Designing a minibinder against chorismate mutase

This site on chorismate mutase from Trifolieae posed a problem of mixed chemistry. Its helices presented aliphatic and aromatic side chains among lysines, arginines and glutamates, so a binder had to cover greasy surface while accommodating the charges beside it.

Target sequence: MAISRRIHYGKFVAEAKFRESPRDYEPLIRAKDRKALLKLLTSKNVEEIVVKRVEKKAMVFGQEVSLDHDVKGNYKVDPAIVSRLYKKWIIPMTKNVELEYLLRRLD

Starting binder, 69 residues: MSLSEAFEFAWESFGNRKVFSHFFSLFLYELLSSEGIKLSDEEFEEFADFFVDLFLDELEDEFDDEDDQ

In silico complex, binder last:
């Protein structure tokens, strides 16, 4: 399966979620019920897995094999900071753009 | 430009990796500033490249996870 072409579908993540469960989404979209839609868009288990995976990837990014003892320290960002930024900002903002897509989906 | 606007602008730029990376990097710059995190220009460029790939990879995984279930 071709991996790189999936980048073209990133902005349609909300459409994919709708198509998996249209009967759950349609009444909420018609009612413009933002809280209920955000609740359907929220999977705490998946979000926790994502935050942990993000932290692992940030550890790999921060793991640079160097001959330490250069004068300056490494300016790479702490993996825990990366995962915190992802949890605090990226996940909520992604859900918000998905919500806005769904609110217009049936118009 | 607010953080939300910068993020939405990057989001609408999917399909063009260079345009997406540009606007997502602007978003990241503002985000780091709001969190009080300071990086040199070179450090920021490396971080932004990493974070762009990280975000796109995680979107692909979420997309695949939903389809596999």
């Amino acid at each position: 399966m071709a991996i790189s072409r999936r980048i073209h579908y990133g902005k349609f993540v909300a459409e994919a979620k709708f198509r998996e469960s249209p009967r759950d989404y349609e009444p909420l979209i018609r009612a413009k019920d933002r809280k209920a839609l955000l609740k359907l868009l929220t999977s705490k288990n998946v979000e926790e897995i994502v935050v942990k995976r993000v932290e692992k990837k940030a550890m790999v990014f921060g793991q640079e094999v160097s001959l330490d003892h250069d004068v300056k320290g490494n300016y790479k960002v702490d993996p825990a900071i990366v995962s915190r930024l992802y949890k605090k900002w990226i996940i909520p903002m992604t859900k918000n753009v998905e919500l806005e897509y769904l609110l217009r989906r049936l118009d | 430009m607010s953080l939300s606007e910068a993020f939405e602008f990057a989001w609408e730029s999917f399909g063009n990796r260079k345009v997406f990376s540009h606007f997502f990097s602007l978003f990241l710059y503002e985000l780091l500033s709001s969190e009080g995190i300071k990086l040199s220009d070179e450090e920021f460029e490396e971080f932004a490249d990493f974070f762009v790939d990280l975000f796109l990879d995680e979107l692909e995984d979420e997309f695949d996870d939903e389809d596999d279930q």

All structures and changes in binding were computer predictions, not laboratory measurements. Each mutant was made from the incumbent, the best binder up to that point.

1. E43D left the binder about as likely to bind, by the model. In the binder's third helix, the shorter acid traded contact with target Tyr75 for a salt bridge to neighbouring Lys76. The exchange brought no evident advantage, and the starting design remained the incumbent.

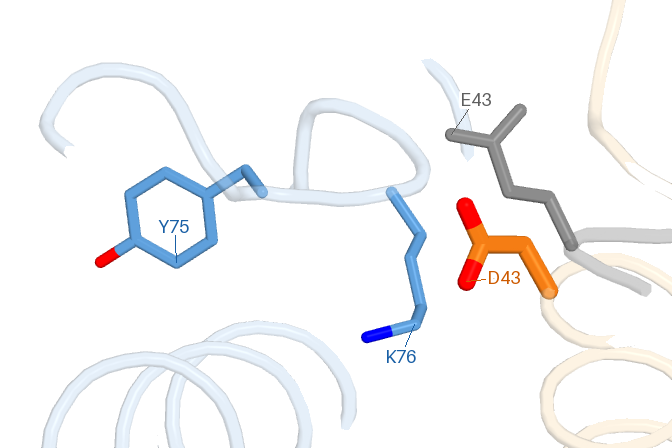
E43D near Tyr75 and Lys76, with the old side chain gray, the new one orange and target residues blue. Each close-up shows one of several predicted models, with close polar atoms joined by dashes; only those that persist from model to model count as bonds in the text.

2. D61R/E66Y made predicted binding more likely and became the incumbent. Binder Glu66 had only grazed target Lys17, whereas the tyrosine lay against Ala16, Lys17 and Glu20. Binder Arg61 replaced a salt bridge to target Arg53 with packing, bringing like charges together. The tyrosine's broad face may have outweighed that repulsion, but neither edit was tested alone.

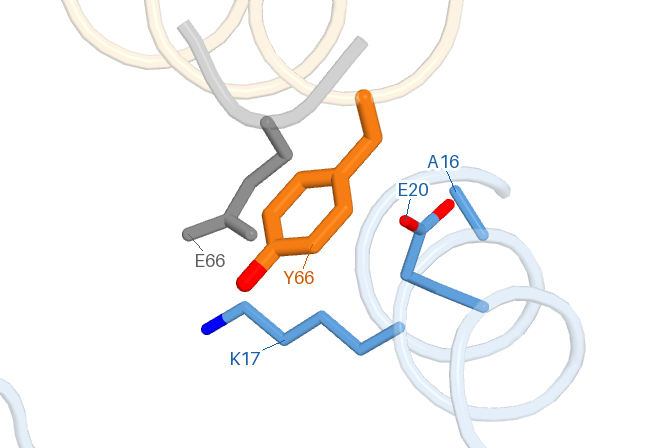
E66Y beside target Ala16, Lys17 and Glu20.

3. E35R/F47R was far less likely to bind, by the model, and was discarded. Binder Glu35 had paired with target Arg84 and Lys88 and hydrogen-bonded to Trp89, while binder Phe47 had covered target Val77 and Val82. The mutant could not be placed reliably. Plausibly, arginine suited neither the positive patch nor the greasy one.

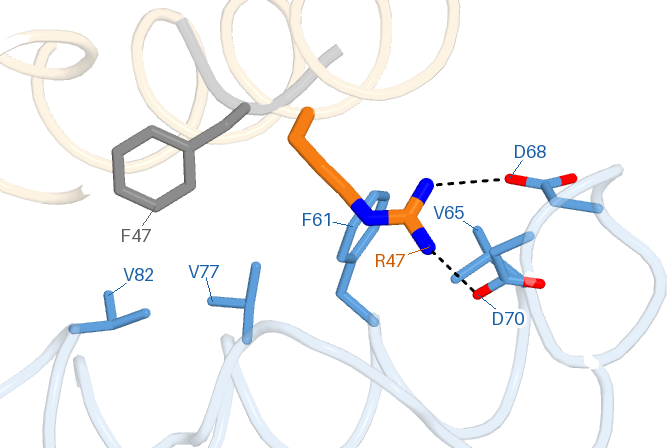
F47R with target residues including Phe61, Val77 and Val82.

4. S34V raised the modelled likelihood of binding and was carried forward. In the binder's second helix, serine had made no lasting contact, but valine rested on target Trp89. Covering the indole with a small hydrophobic group probably explained the gain, which came although binder Phe47 lost target Val82.

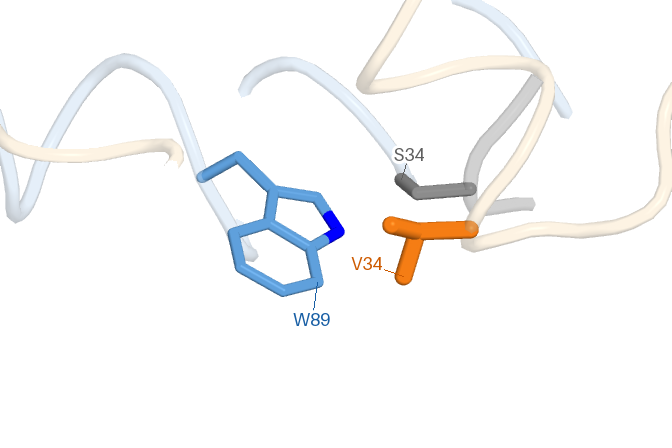
S34V beside target Trp89.

5. With E35F/F55I, the model judged binding less likely, and the incumbent stayed. Binder position 35 gave up its salt bridges and hydrogen bond for contact with target Ile81. Binder Ile55 kept target Ile90 but lost Tyr86. Either the missing charge pairing or the missing ring could have been responsible.

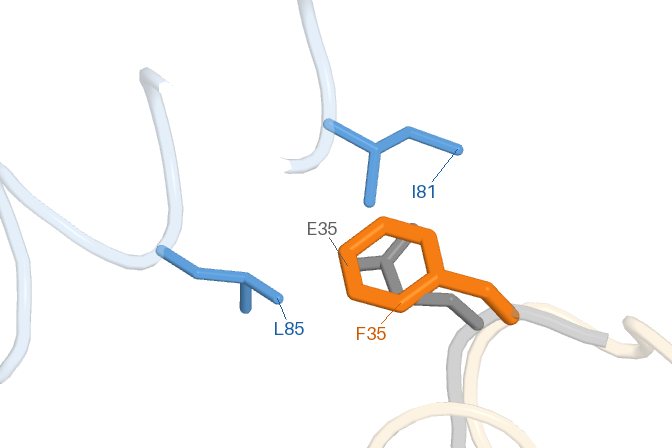
E35F near target Ile81 and Leu85, with the old binder laid onto the new pose.

6. L3Q/D53L lowered the predicted chance of binding and was dropped. Binder Gln3 still met target Trp89, though with a more polar side chain. Binder Leu53 could not keep the salt bridge to target Arg6, and binder Asp57 lost its bridge to that arginine too. Both edits offered plausible costs.

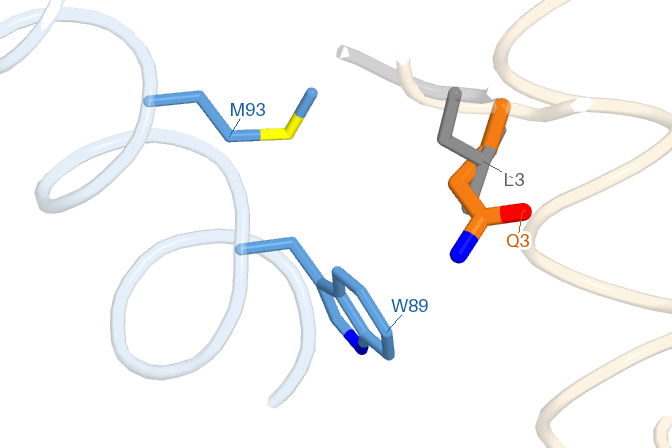
L3Q beside target Trp89 and Met93.

7. W11Y/E12L was more likely to bind, by the model, and took over as incumbent. In the binder's first helix, Trp11 had contacted target Lys11, Thr94 and Val97; the smaller tyrosine met target Phe12 and Val97. Binder Leu12 only brushed target Ile7 and Val97. Elsewhere, binder Phe7 gained target Ile90 and binder Phe50 gained target Val82, suggesting that the pair let the interface settle differently.

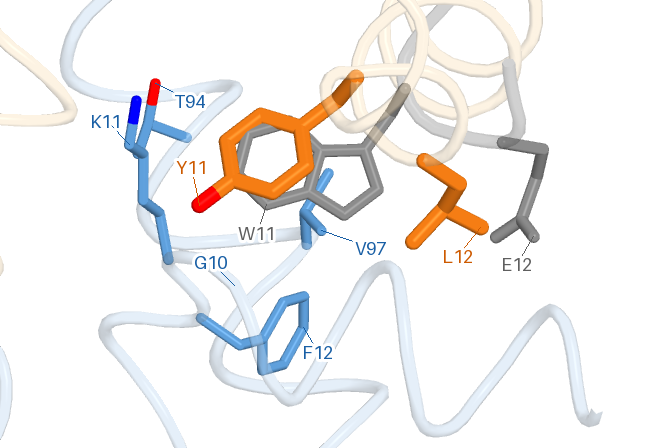
W11Y/E12L among target Gly10, Lys11, Phe12, Thr94 and Val97.

8. L31I/L54V made binding far less likely in the model and was rejected. Binder Ile31 kept target Trp89 but lost Leu85. At binder position 54, the shorter valine kept target Val54 and Lys57 but no longer reached Tyr86. Both edits thinned hydrophobic packing, and this mutant could not separate their effects.

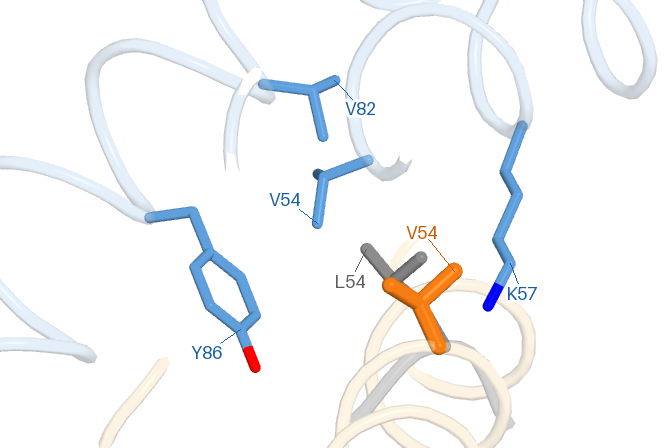
L54V among target Val54, Lys57, Val82 and Tyr86.

9. E30R/L54V left the predicted likelihood about the same, so the incumbent stood. Binder position 30 made no stable contact with either charge, and the valine again lost target Tyr86. Its apparent tolerance here pointed to L31I, or to the combination, as the source of the previous drop.

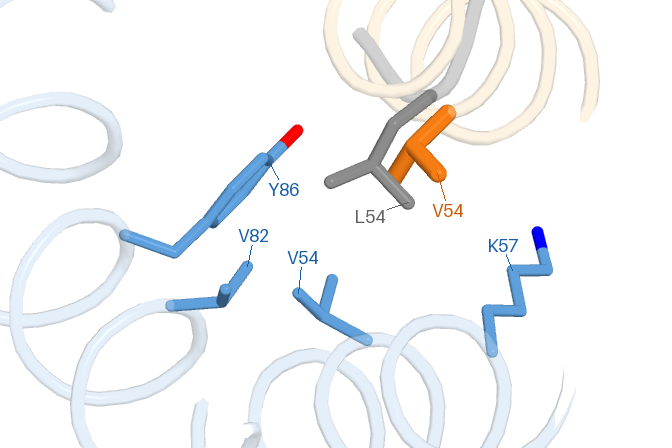
L54V with target Val54, Lys57, Val82 and Tyr86.

10. E46Y/F55Y was, by the model, about as likely to bind as the incumbent and was not kept. Binder position 46 only skimmed target Phe61 before and after. Binder Tyr55 retained target Ile90, added Tyr86 and hydrogen-bonded to Thr94. That bond may merely have repaid the cost of taking a hydroxyl out of water.

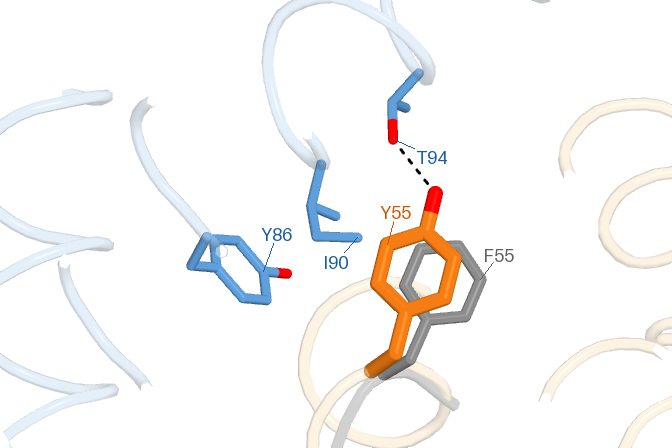
F55Y among target Tyr86, Ile90 and Thr94.

11. L31I/D67F sharply reduced the computed chance of binding and was set aside. Binder position 67 had no persistent contact in either form, and binder Ile31 still touched target Leu85 and Trp89, so these contacts did not explain the fall. A second large loss involving L31I suggested that branching close to the backbone fitted this helical position poorly.

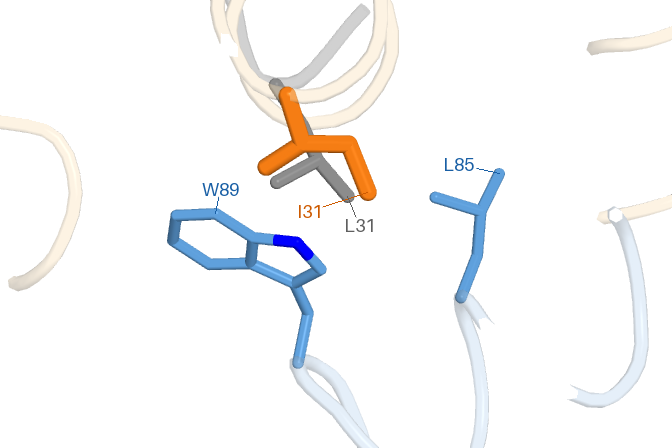
L31I beside target Leu85 and Trp89.

12. After E8Y/I37V, predicted binding was about as likely as before, and the incumbent remained. Binder Tyr8 lay on target Val97, as the glutamate had. In a binder loop, Val37 lost target Leu85 and scarcely reached Ile81. Either both changes mattered little or they offset each other.

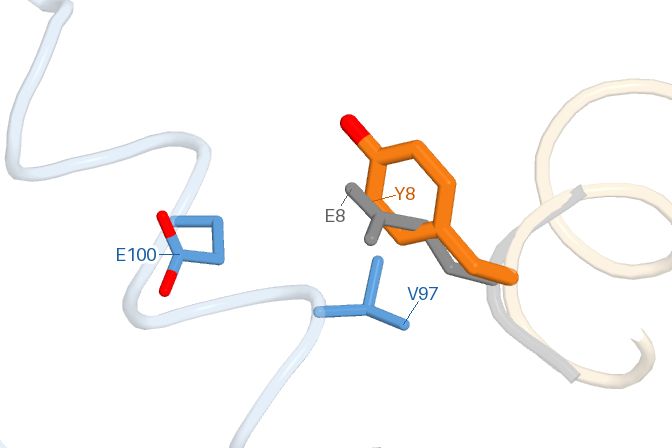
E8Y near target Val97 and Glu100.

13. E8A made no appreciable difference to the modelled chance of binding and was not adopted. Alanine gave up most of the contact with target Val97, implying that binder position 8 needed neither bulk nor charge.

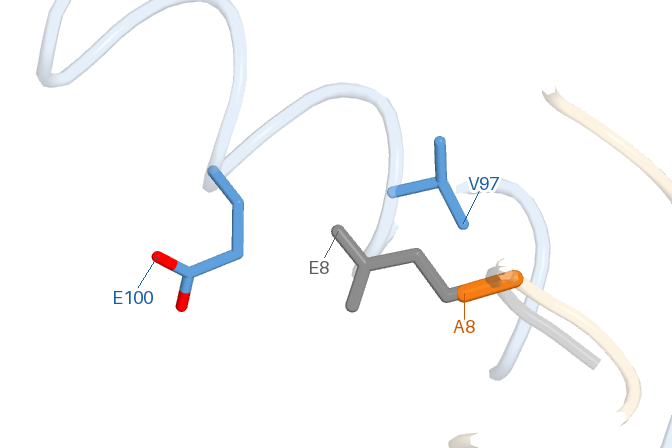
E8A near target Val97 and Glu100.

14. F55L left the binder far less likely to bind, by the model, and phenylalanine was retained. Binder Leu55 touched target Tyr86 instead of Ile90, and binder Phe7 also lost that isoleucine. Since the tyrosine mutant had held level and the isoleucine mutant had fallen, this single edit suggested a need for an aromatic ring beyond simple hydrophobicity.

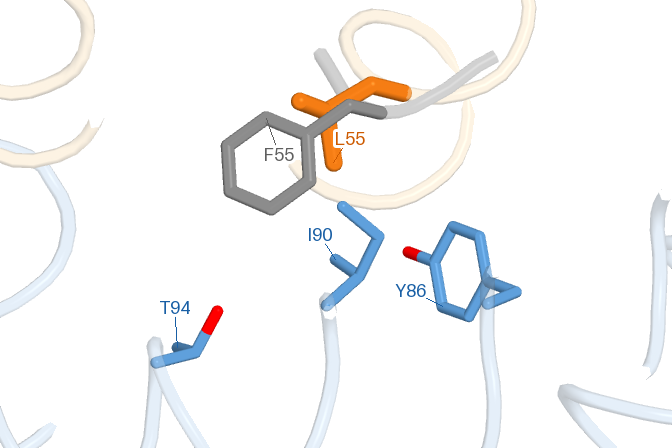
F55L among target Tyr86, Ile90 and Thr94.

15. E62M hardly moved the predicted likelihood of binding, leaving the incumbent in place. Methionine preserved contact with target Val13 while removing both a salt bridge to target Lys17 and a like-charge approach to target Glu98. The lost attraction and the relieved repulsion may have cancelled.

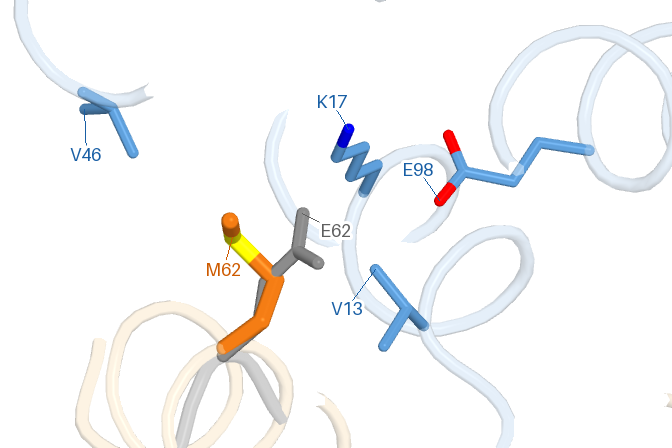
E62M near target Val13, Lys17 and Glu98.

16. For F27I/F50Y, the model found binding far less likely, and neither edit was kept. Binder Phe27 had covered target Ile90 and Met93, and isoleucine lost both. Binder Tyr50 hydrogen-bonded to the backbone of target Lys57 and Ala58 but lost packing on Lys57 and Val82. A gap at one position or a hydroxyl in greasy surroundings at the other could have caused the drop.

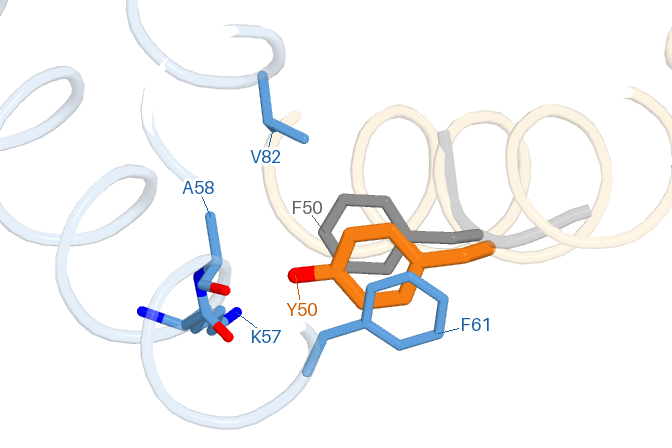
F50Y among target Lys57, Ala58, Phe61 and Val82.

The best design was mutant 7, carrying W11Y/E12L/S34V/D61R/E66Y. By the model, it was far more likely to bind than the starting binder, and its interface was predicted with confidence.

Final sequence: MSLSEAFEFAYLSFGNRKVFSHFFSLFLYELLSVEGIKLSDEEFEEFADFFVDLFLDELEREFDDYDDQ

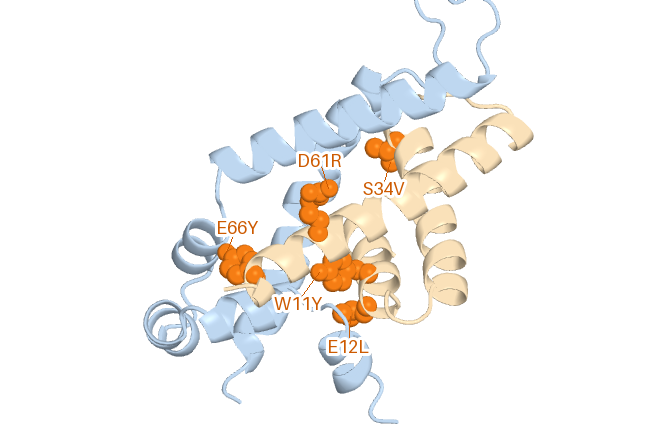
The final complex, with the target pale blue, the binder pale orange and side chains that differ from the start as orange spheres.

The predictions favored a broad hydrophobic face rich in aromatic rings. Binder Phe7, Phe27, Phe51 and Phe55 gathered around target Ile90, while binder Phe47 and Phe50 covered target Val77 and Val82, respectively. The case for a ring was clearest at position 55. Around target Trp89, the favored binder had leucines at 3 and 31 and a small hydrophobe at 34. Binder tyrosines at 11 and 66 reached target Phe12 and the helix bearing Ala16, although each arrived with a second edit.

The favored designs also set acids against the target's positive groups: binder Glu35 against Arg84 and Lys88, and binder Glu58 against Arg53 and Lys57. Binder positions 8, 43 and 62 tolerated the substitutions tried. The predictions argued against leucine at 55 and, with the uncertainty of paired edits, against isoleucine at 31, removing the acids at 35 or 53, and replacing the phenylalanines at 27, 47 or 50 with smaller or more polar side chains.